User: The target is a PadR family transcriptional regulator from a Clostridiaceae bacterium.

Target sequence: MNQTNPKSGTAEGMRDNFKKATVEMLILHLLSEKTMYVYQMIQDIEILSKGHYKVATLYPAIYRLQKFGYIEEHDKKVSEDNRLRRYYRITDAGHVYLKALKDDYNHLSKGVQSILKSHPQ

Starting nanobody, numbered sequentially: EVQLVESGGGLVQAGGSLRLFCAASGFTVSDYWTAWLRQAPGKRREWVALITTTGRTFYADSVKDRFTISRDNAKNTVSLQMNSLKPEDTAIYFCARIEFGGPPLWGQGTQVTVSS

Predicted starting complex, target first:
């Protein structure tokens, strides 16, 4: 399964663009709490978002974060489901990047909500 | 050329103070988040302090209330005031520019040594 690049302007395309803009922040947040393997992150994103945020794969985002030095491979070990898994961990540069991503998201989100709550006359 | 250059490192006795400077060239420092990180011998690089484009600051628990990050836009520099220094603060200190969608830009580092 892979994420598609749906055409701009569709409802599916809009949800995909939002996920592409936010998924790195979610990965870094999960890894700031503990080391995790990719499938574990996919499951936790769905569960913690109460089904509202689902992803088929994280590997493109994992590759970028790893290439830029924000996460790294930590270990290969048997997980709780008795499978050999590659675990990742956040780097200290990743912690700094996560703070920047969260701050930017929070400020933009506040601005959007302010507009949506307004009653222009 | 776009670069960051750290200065102000040196040898200081425990309990003393030191001020580090990070000079930016080729870009405006206030347009980016800037971080201080440090690396002690044999250890991984760890983050220390962060200043945002709007001037808000964040600190690692290990240095909170002892270190202060600040920015001087006129000099295009970010500084790190380090008070109540401990031997465990001994490290090479790096500043980094944070760029959304890209890797950090690193300086070459400045050595801080705290003697007991």
């Amino acid at each position: 399964m892979n994420q598609t690049n749906p055409k701009s302007g569709t409802a599916e395309g809009m949800r995909d663009n939002f996920k592409k803009a936010t998924v790195e922040m979610l990965i870094l947040h999960l890894l700031s709490e503990k080391t995790m393997y990719v499938y574990q992150m996919i499951q936790d994103i769905e569960i913690l978002s109460k089904g509202h945020y689902k992803v088929a794969t994280l590997y493109p985002a994992i590759y970028r974060l790893q290439k830029f030095g924000y996460i790294e491979e930590h270990d290969k070990k048997v997980s709780e489901d008795n499978r050999l898994r590659r675990y990742y961990r956040i780097t200290d540069a990743g912690h700094v990047y996560l703070k920047a991503l969260k701050d930017d998201y929070n400020h933009l989100s506040k601005g959007v909500q302010s507009i949506l709550k307004s009653h222009p006359q | 050329e776009v670069q960051l250059v750290e200065s102000g490192g040196g040898l200081v006795q425990a309990g003393g103070s030191l001020r580090l400077f990070c000079a930016a060239s080729g870009f405006t420092v206030s347009d980016y988040w800037t971080a201080w990180l440090r690396q002690a011998p044999g250890k991984r690089r760890e983050w220390v302090a962060l200043i945002t484009t709007t001037g808000r600051t964040f600190y690692a628990d290990s240095v909170k209330d002892r270190f202060t990050i600040s920015r001087d836009n006129a000099k295009n520099t970010v500084s790190l005031q380090m008070n109540s220094l401990k031997p465990e603060d001994t490290a090479i200190y790096f500043c980094a520019r944070i760029e959304f969608g890209g890797p950090p830009l690193w300086g070459q580092g400045t050595q801080v040594t705290v003697s007991s």

Model: Every structure and effect on binding here is computed, not measured.

User: Are W33E, F58N, G101D and P103I together expected to increase affinity?

Model: No, a large decrease is expected, with no reliable pose. The mutations replace two aromatics lying against target Lys99, a glycine whose backbone bonds to target Arg64 and Tyr97, and a proline on target Phe68. Their effects cannot be separated.

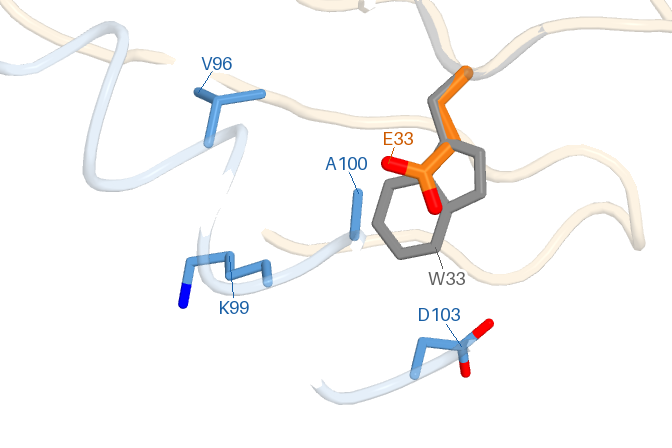
W33E is overlaid on the earlier pose near target Lys99, Ala100 and Asp103, with old side chains gray, new ones orange and target residues blue. The close-ups each come from a single predicted structure, whose polar contacts are dashed; the description keeps to bonds found in a majority of the models.

User: True or false: P104M and the template bind about equally?

Model: False; the variant is predicted to bind better and becomes the template. In CDR3, Pro104 touches only target Tyr70, while methionine also reaches Ala93 and Val96. Its longer, flexible side chain probably fills this hydrophobic patch better.

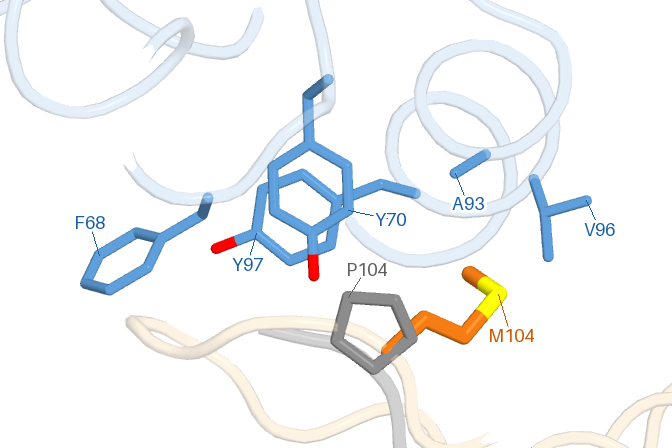
P104M is shown with target Tyr70, Ala93 and Val96.

User: Which binds more strongly, L50F with R56K or the template?

Model: The template, by a wide predicted margin. In CDR2, Leu50 grazes target Lys99, while Arg56 forms a salt bridge with target Asp103 and rests against His107. Lysine keeps the charge, but the variant has no dependable pose, and either mutation could be responsible.

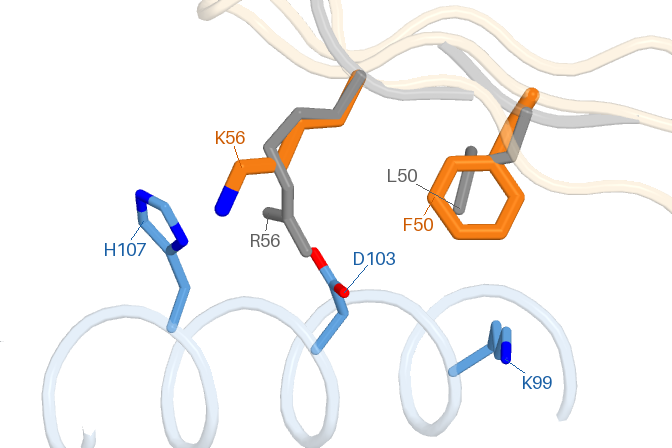
L50F and R56K are overlaid on the earlier pose near target Lys99, Asp103 and His107.

User: Which way do R56A and G101F shift affinity?

Model: Sharply downward, as modelled. Binder Phe101 keeps the backbone bond to target Tyr97 and reaches Ala21, but Ala56 loses both of arginine's contacts. The missing salt bridge may outweigh the added packing.

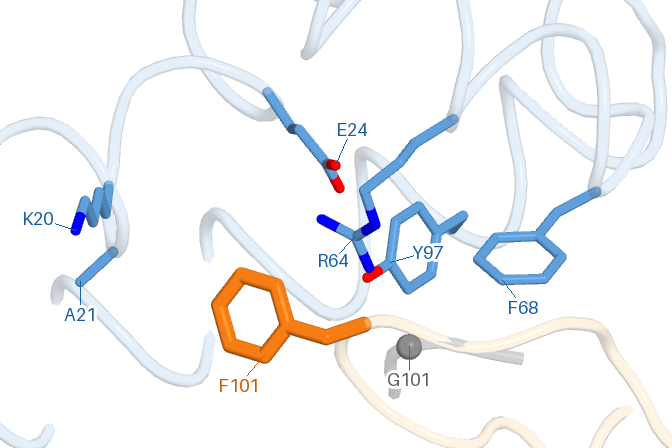
G101F is shown with target Ala21, Arg64 and Tyr97.

User: Should L50V, E99R, F100Y and G101D increase affinity?

Model: No, a decrease is expected. Binder Arg99 and Tyr100 gain backbone hydrogen bonds to target Tyr70 and Arg64, respectively. However, Phe100's packing against target Tyr97, Ala100 and Leu101 disappears, as do Gly101's bond to Tyr97 and Leu50's light contact. The new bonds apparently cannot compensate.

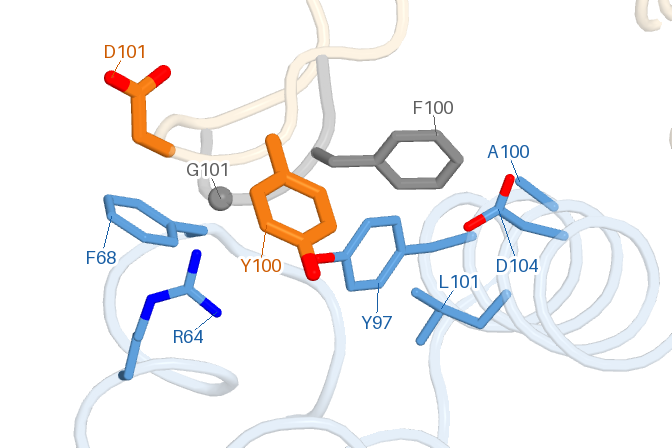
F100Y and G101D are shown with target Arg64, Phe68 and Tyr97.

User: Is binding about the same with G101Q and G102L?

Model: No, it is predicted to be far worse, without a trustworthy pose. The glycines' backbones bond to target Tyr97 and Tyr70, and side chains may crowd or reshape that stretch of CDR3.

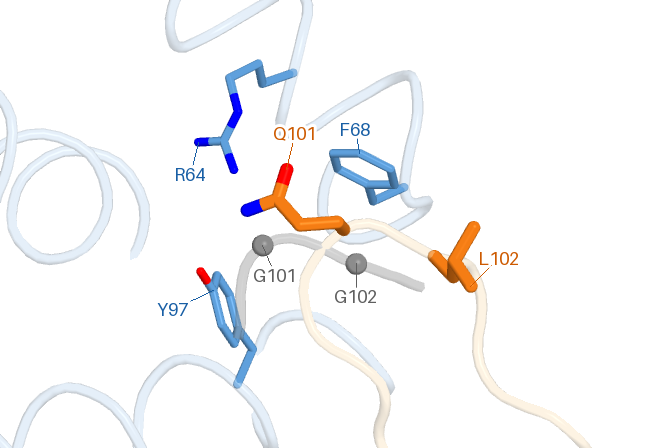
G101Q and G102L are shown with target Arg64, Phe68 and Tyr97.

User: How does M104E rank against the template?

Model: The template appears much stronger, and the variant finds no convincing pose. Glutamate would put a charge where methionine nestles among target Tyr70, Ala93 and Val96, probably a costly place to shed water.

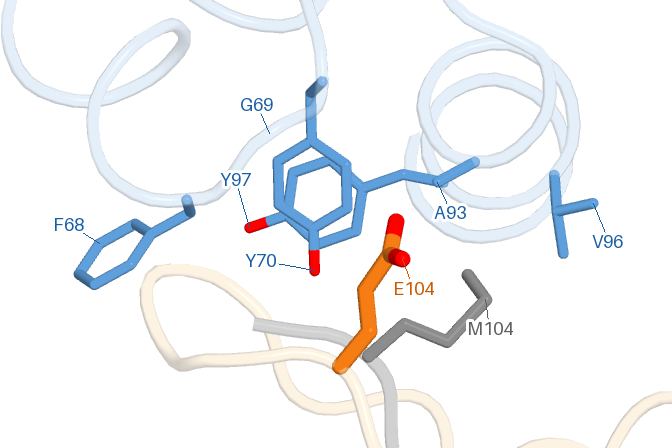
M104E is overlaid on the earlier pose near target Tyr70, Ala93 and Val96.

User: Predict how P103S shifts affinity.

Model: Affinity likely drops steeply, and the pose becomes uncertain. Binder Pro103 lies against target Phe68. Serine gives up both the nonpolar ring and its restraint on the backbone, and either may matter.

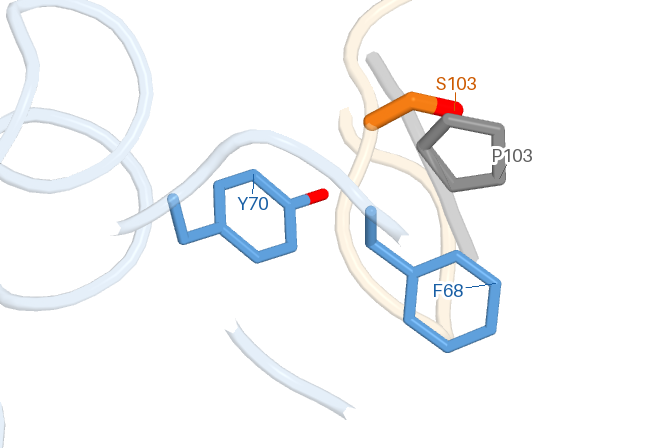
P103S is overlaid on the earlier pose near target Phe68 and Tyr70.

User: Is an increase expected from F58Y with P103Q?

Model: No, a large decrease is expected, with no reliable pose. Binder Phe58 touches target Asp103, and Pro103 touches target Phe68. The previous round makes losing proline the likelier cause.

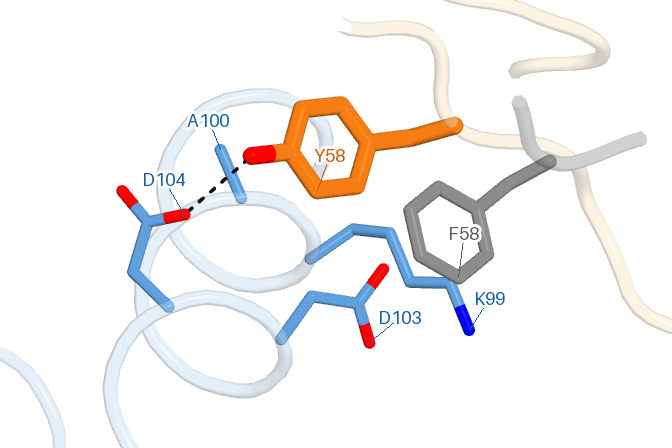
F58Y is shown with target Lys99 and Asp103.

User: True or false: F58Y with F100Y binds about as well as the template?

Model: False; it is predicted to bind better, and both mutations carry forward. Binder Tyr58 adds a hydrogen bond to target Asp103 and packing against Lys99, while Tyr100 keeps only target Leu101 of its former partners. The new bond plausibly helps, though neither mutation is tested alone.

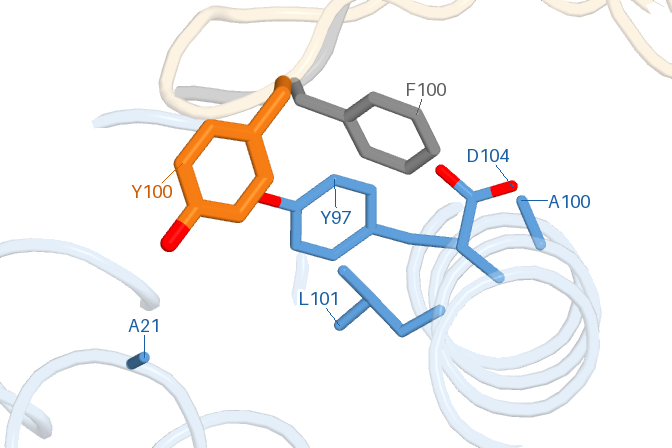
F100Y is shown with target Tyr97, Ala100 and Leu101.

User: Rank L50M, T57S, Y58R and Y100F together against the template.

Model: The variant appears stronger and becomes the template. Binder Arg58 trades tyrosine's hydrogen bond for a salt bridge with target Asp103, and Phe100 regains target Tyr97 and Ala100. Met50 covers target Lys99 and Ala100 as leucine does, while position 57 still makes no lasting contact. Charge pairing and restored packing may both contribute.

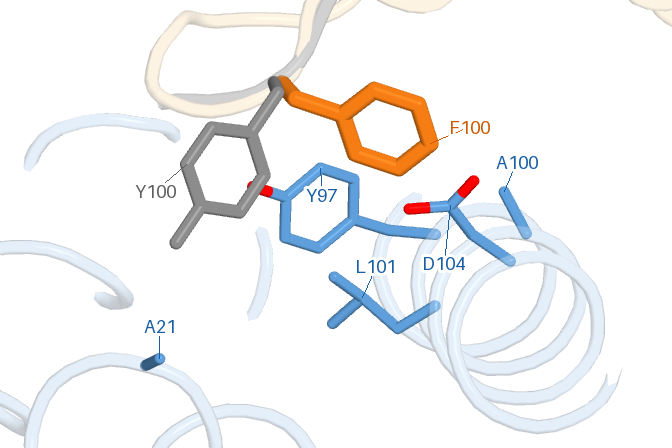
Y100F is shown with target Tyr97, Ala100 and Leu101.

User: In which direction do M50L and P103E move affinity?

Model: Far downward, by prediction, with no settled pose. Leucine sits near target Lys99 in earlier templates, so suspicion falls on replacing the proline beside target Phe68 with a charge.

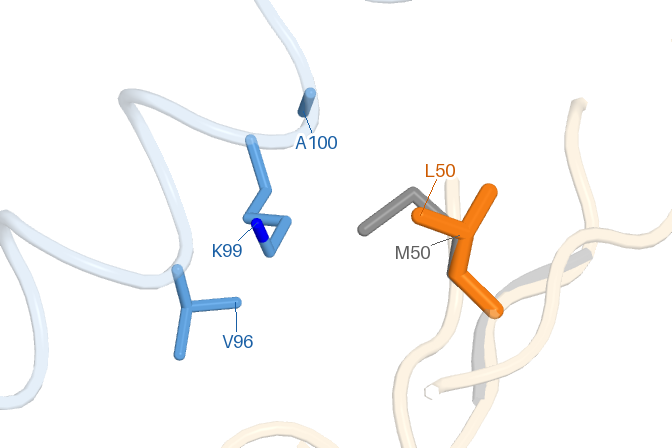
M50L is overlaid on the earlier pose near target Val96, Lys99 and Ala100.

User: Should R56G, F100R, G101L and M104I raise affinity?

Model: No, a large drop is expected, and no credible pose emerges. The mutations alter a salt bridge to target Asp103, a backbone bond to Tyr97 and both main hydrophobic contacts of CDR3, so none can be singled out.

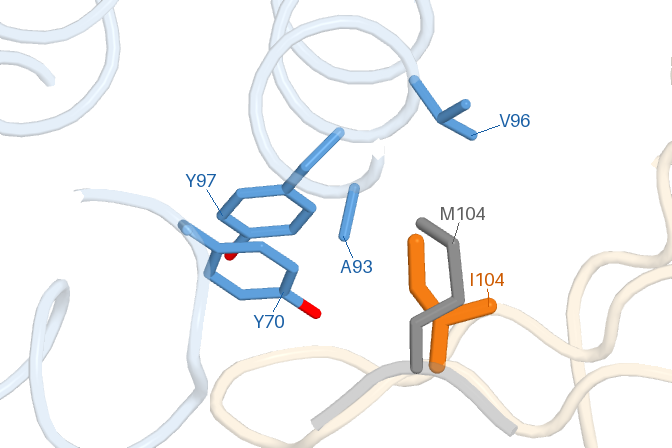
M104I is shown with target Tyr70, Ala93 and Val96.

User: True or false: R56K with F100Y leaves binding about equal?

Model: False; predicted binding is far worse. Binder Tyr100 retains phenylalanine's partners, but Lys56 holds neither target Asp103 nor His107. This suggests that arginine's reach and flat guanidinium group matter beyond charge alone.

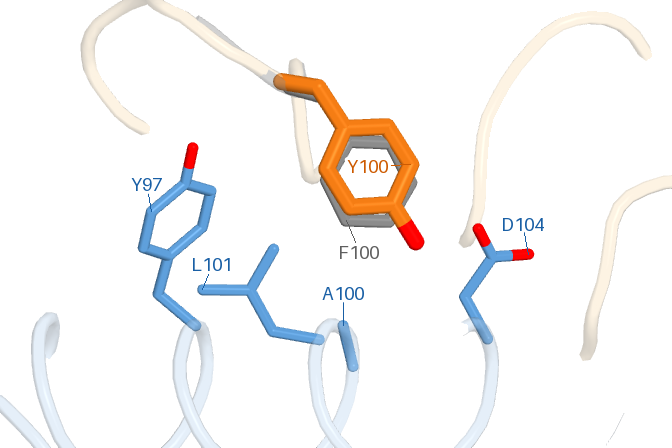
F100Y is shown with target Tyr97, Ala100 and Leu101.

User: Which is stronger, R56V with I98V or the template?

Model: The template is predicted to bind more strongly. Binder Val56 loses arginine's contacts, and the shorter Val98 only brushes target Val96, Tyr97 and Ala100, where isoleucine fits snugly. Both losses may count.

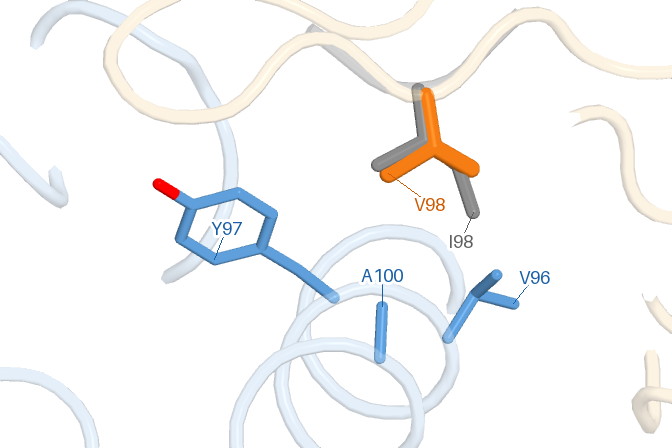
I98V is shown with target Val96, Tyr97 and Ala100.

User: Predict the effect of F100L, G101S, G102A and P103L.

Model: Affinity likely falls sharply, leaving no dependable pose. This rewrites the CDR3 segment that meets target Phe68, Tyr70, Tyr97 and Leu101, possibly changing its shape.

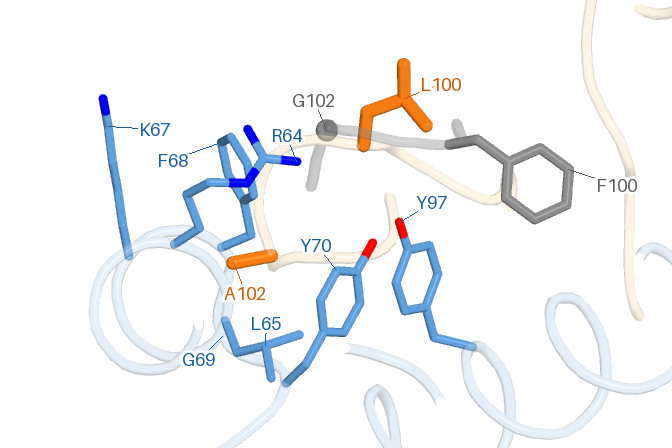
F100L and G102A are overlaid on the earlier pose near target Phe68, Tyr70 and Tyr97.

User: Are R56T, E99D, F100H and P103T expected to increase affinity?

Model: No, a large decrease is expected, again with an uncertain pose. Binder Glu99 hardly contacts the target, but the other mutations remove Arg56's salt bridge and put polar groups where Phe100 and Pro103 pack. Any of them could contribute.

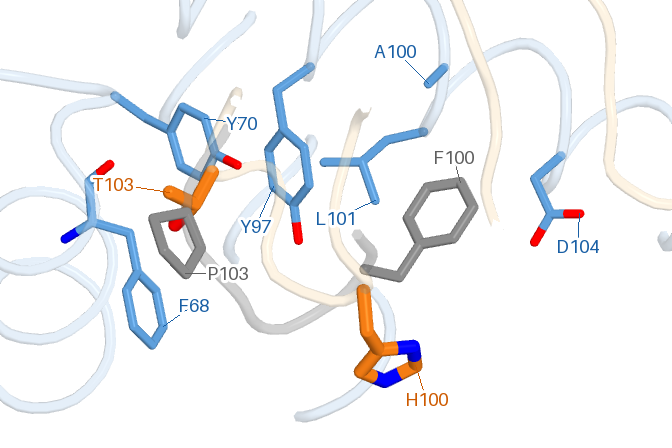
F100H and P103T are overlaid on the earlier pose near target Phe68, Tyr97 and Leu101.

User: Which design is best overall, and what does this target want?

Model: The round 11 design, carrying L50M, T57S, F58R and P104M, is predicted to bind far better than the start, with moderate confidence in its interface.

Final sequence: EVQLVESGGGLVQAGGSLRLFCAASGFTVSDYWTAWLRQAPGKRREWVAMITTTGRSRYADSVKDRFTISRDNAKNTVSLQMNSLKPEDTAIYFCARIEFGGPMLWGQGTQVTVSS

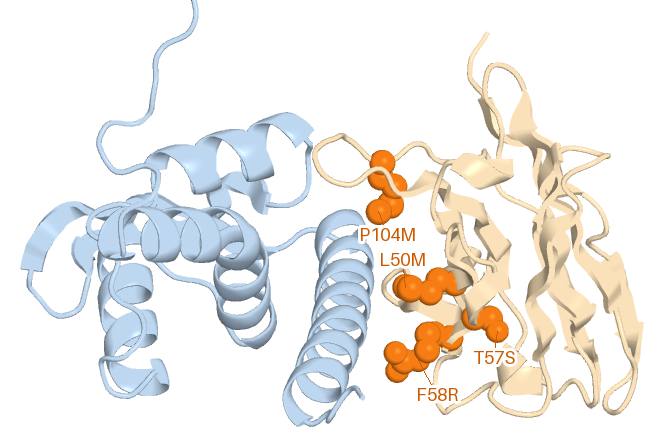
The final complex shows the target in pale blue, the binder in pale orange and side chains that differ from the start as orange spheres.

The predictions favor hydrophobic cover for the target helix running from Ala93 to Leu101. Binder Met104 fills the patch at target Tyr70, Ala93 and Val96, and is the only gain traced to a single mutation. Binder Ile98, an aromatic at 100, Trp33 and Met50 cover the helix further along.

They also favor positive partners for the target's acids: binder Arg56 and Arg58 at Asp103, and framework Arg44 at Asp92. In CDR3, they favor Gly101 and Gly102 for backbone bonds to target Tyr97 and Tyr70, and Pro103 against target Phe68.

The models argue against glutamate at binder position 104 and against replacing Pro103. Every variant that changes Arg56, even to lysine, or either glycine also fares worse, although those mutations always come with others.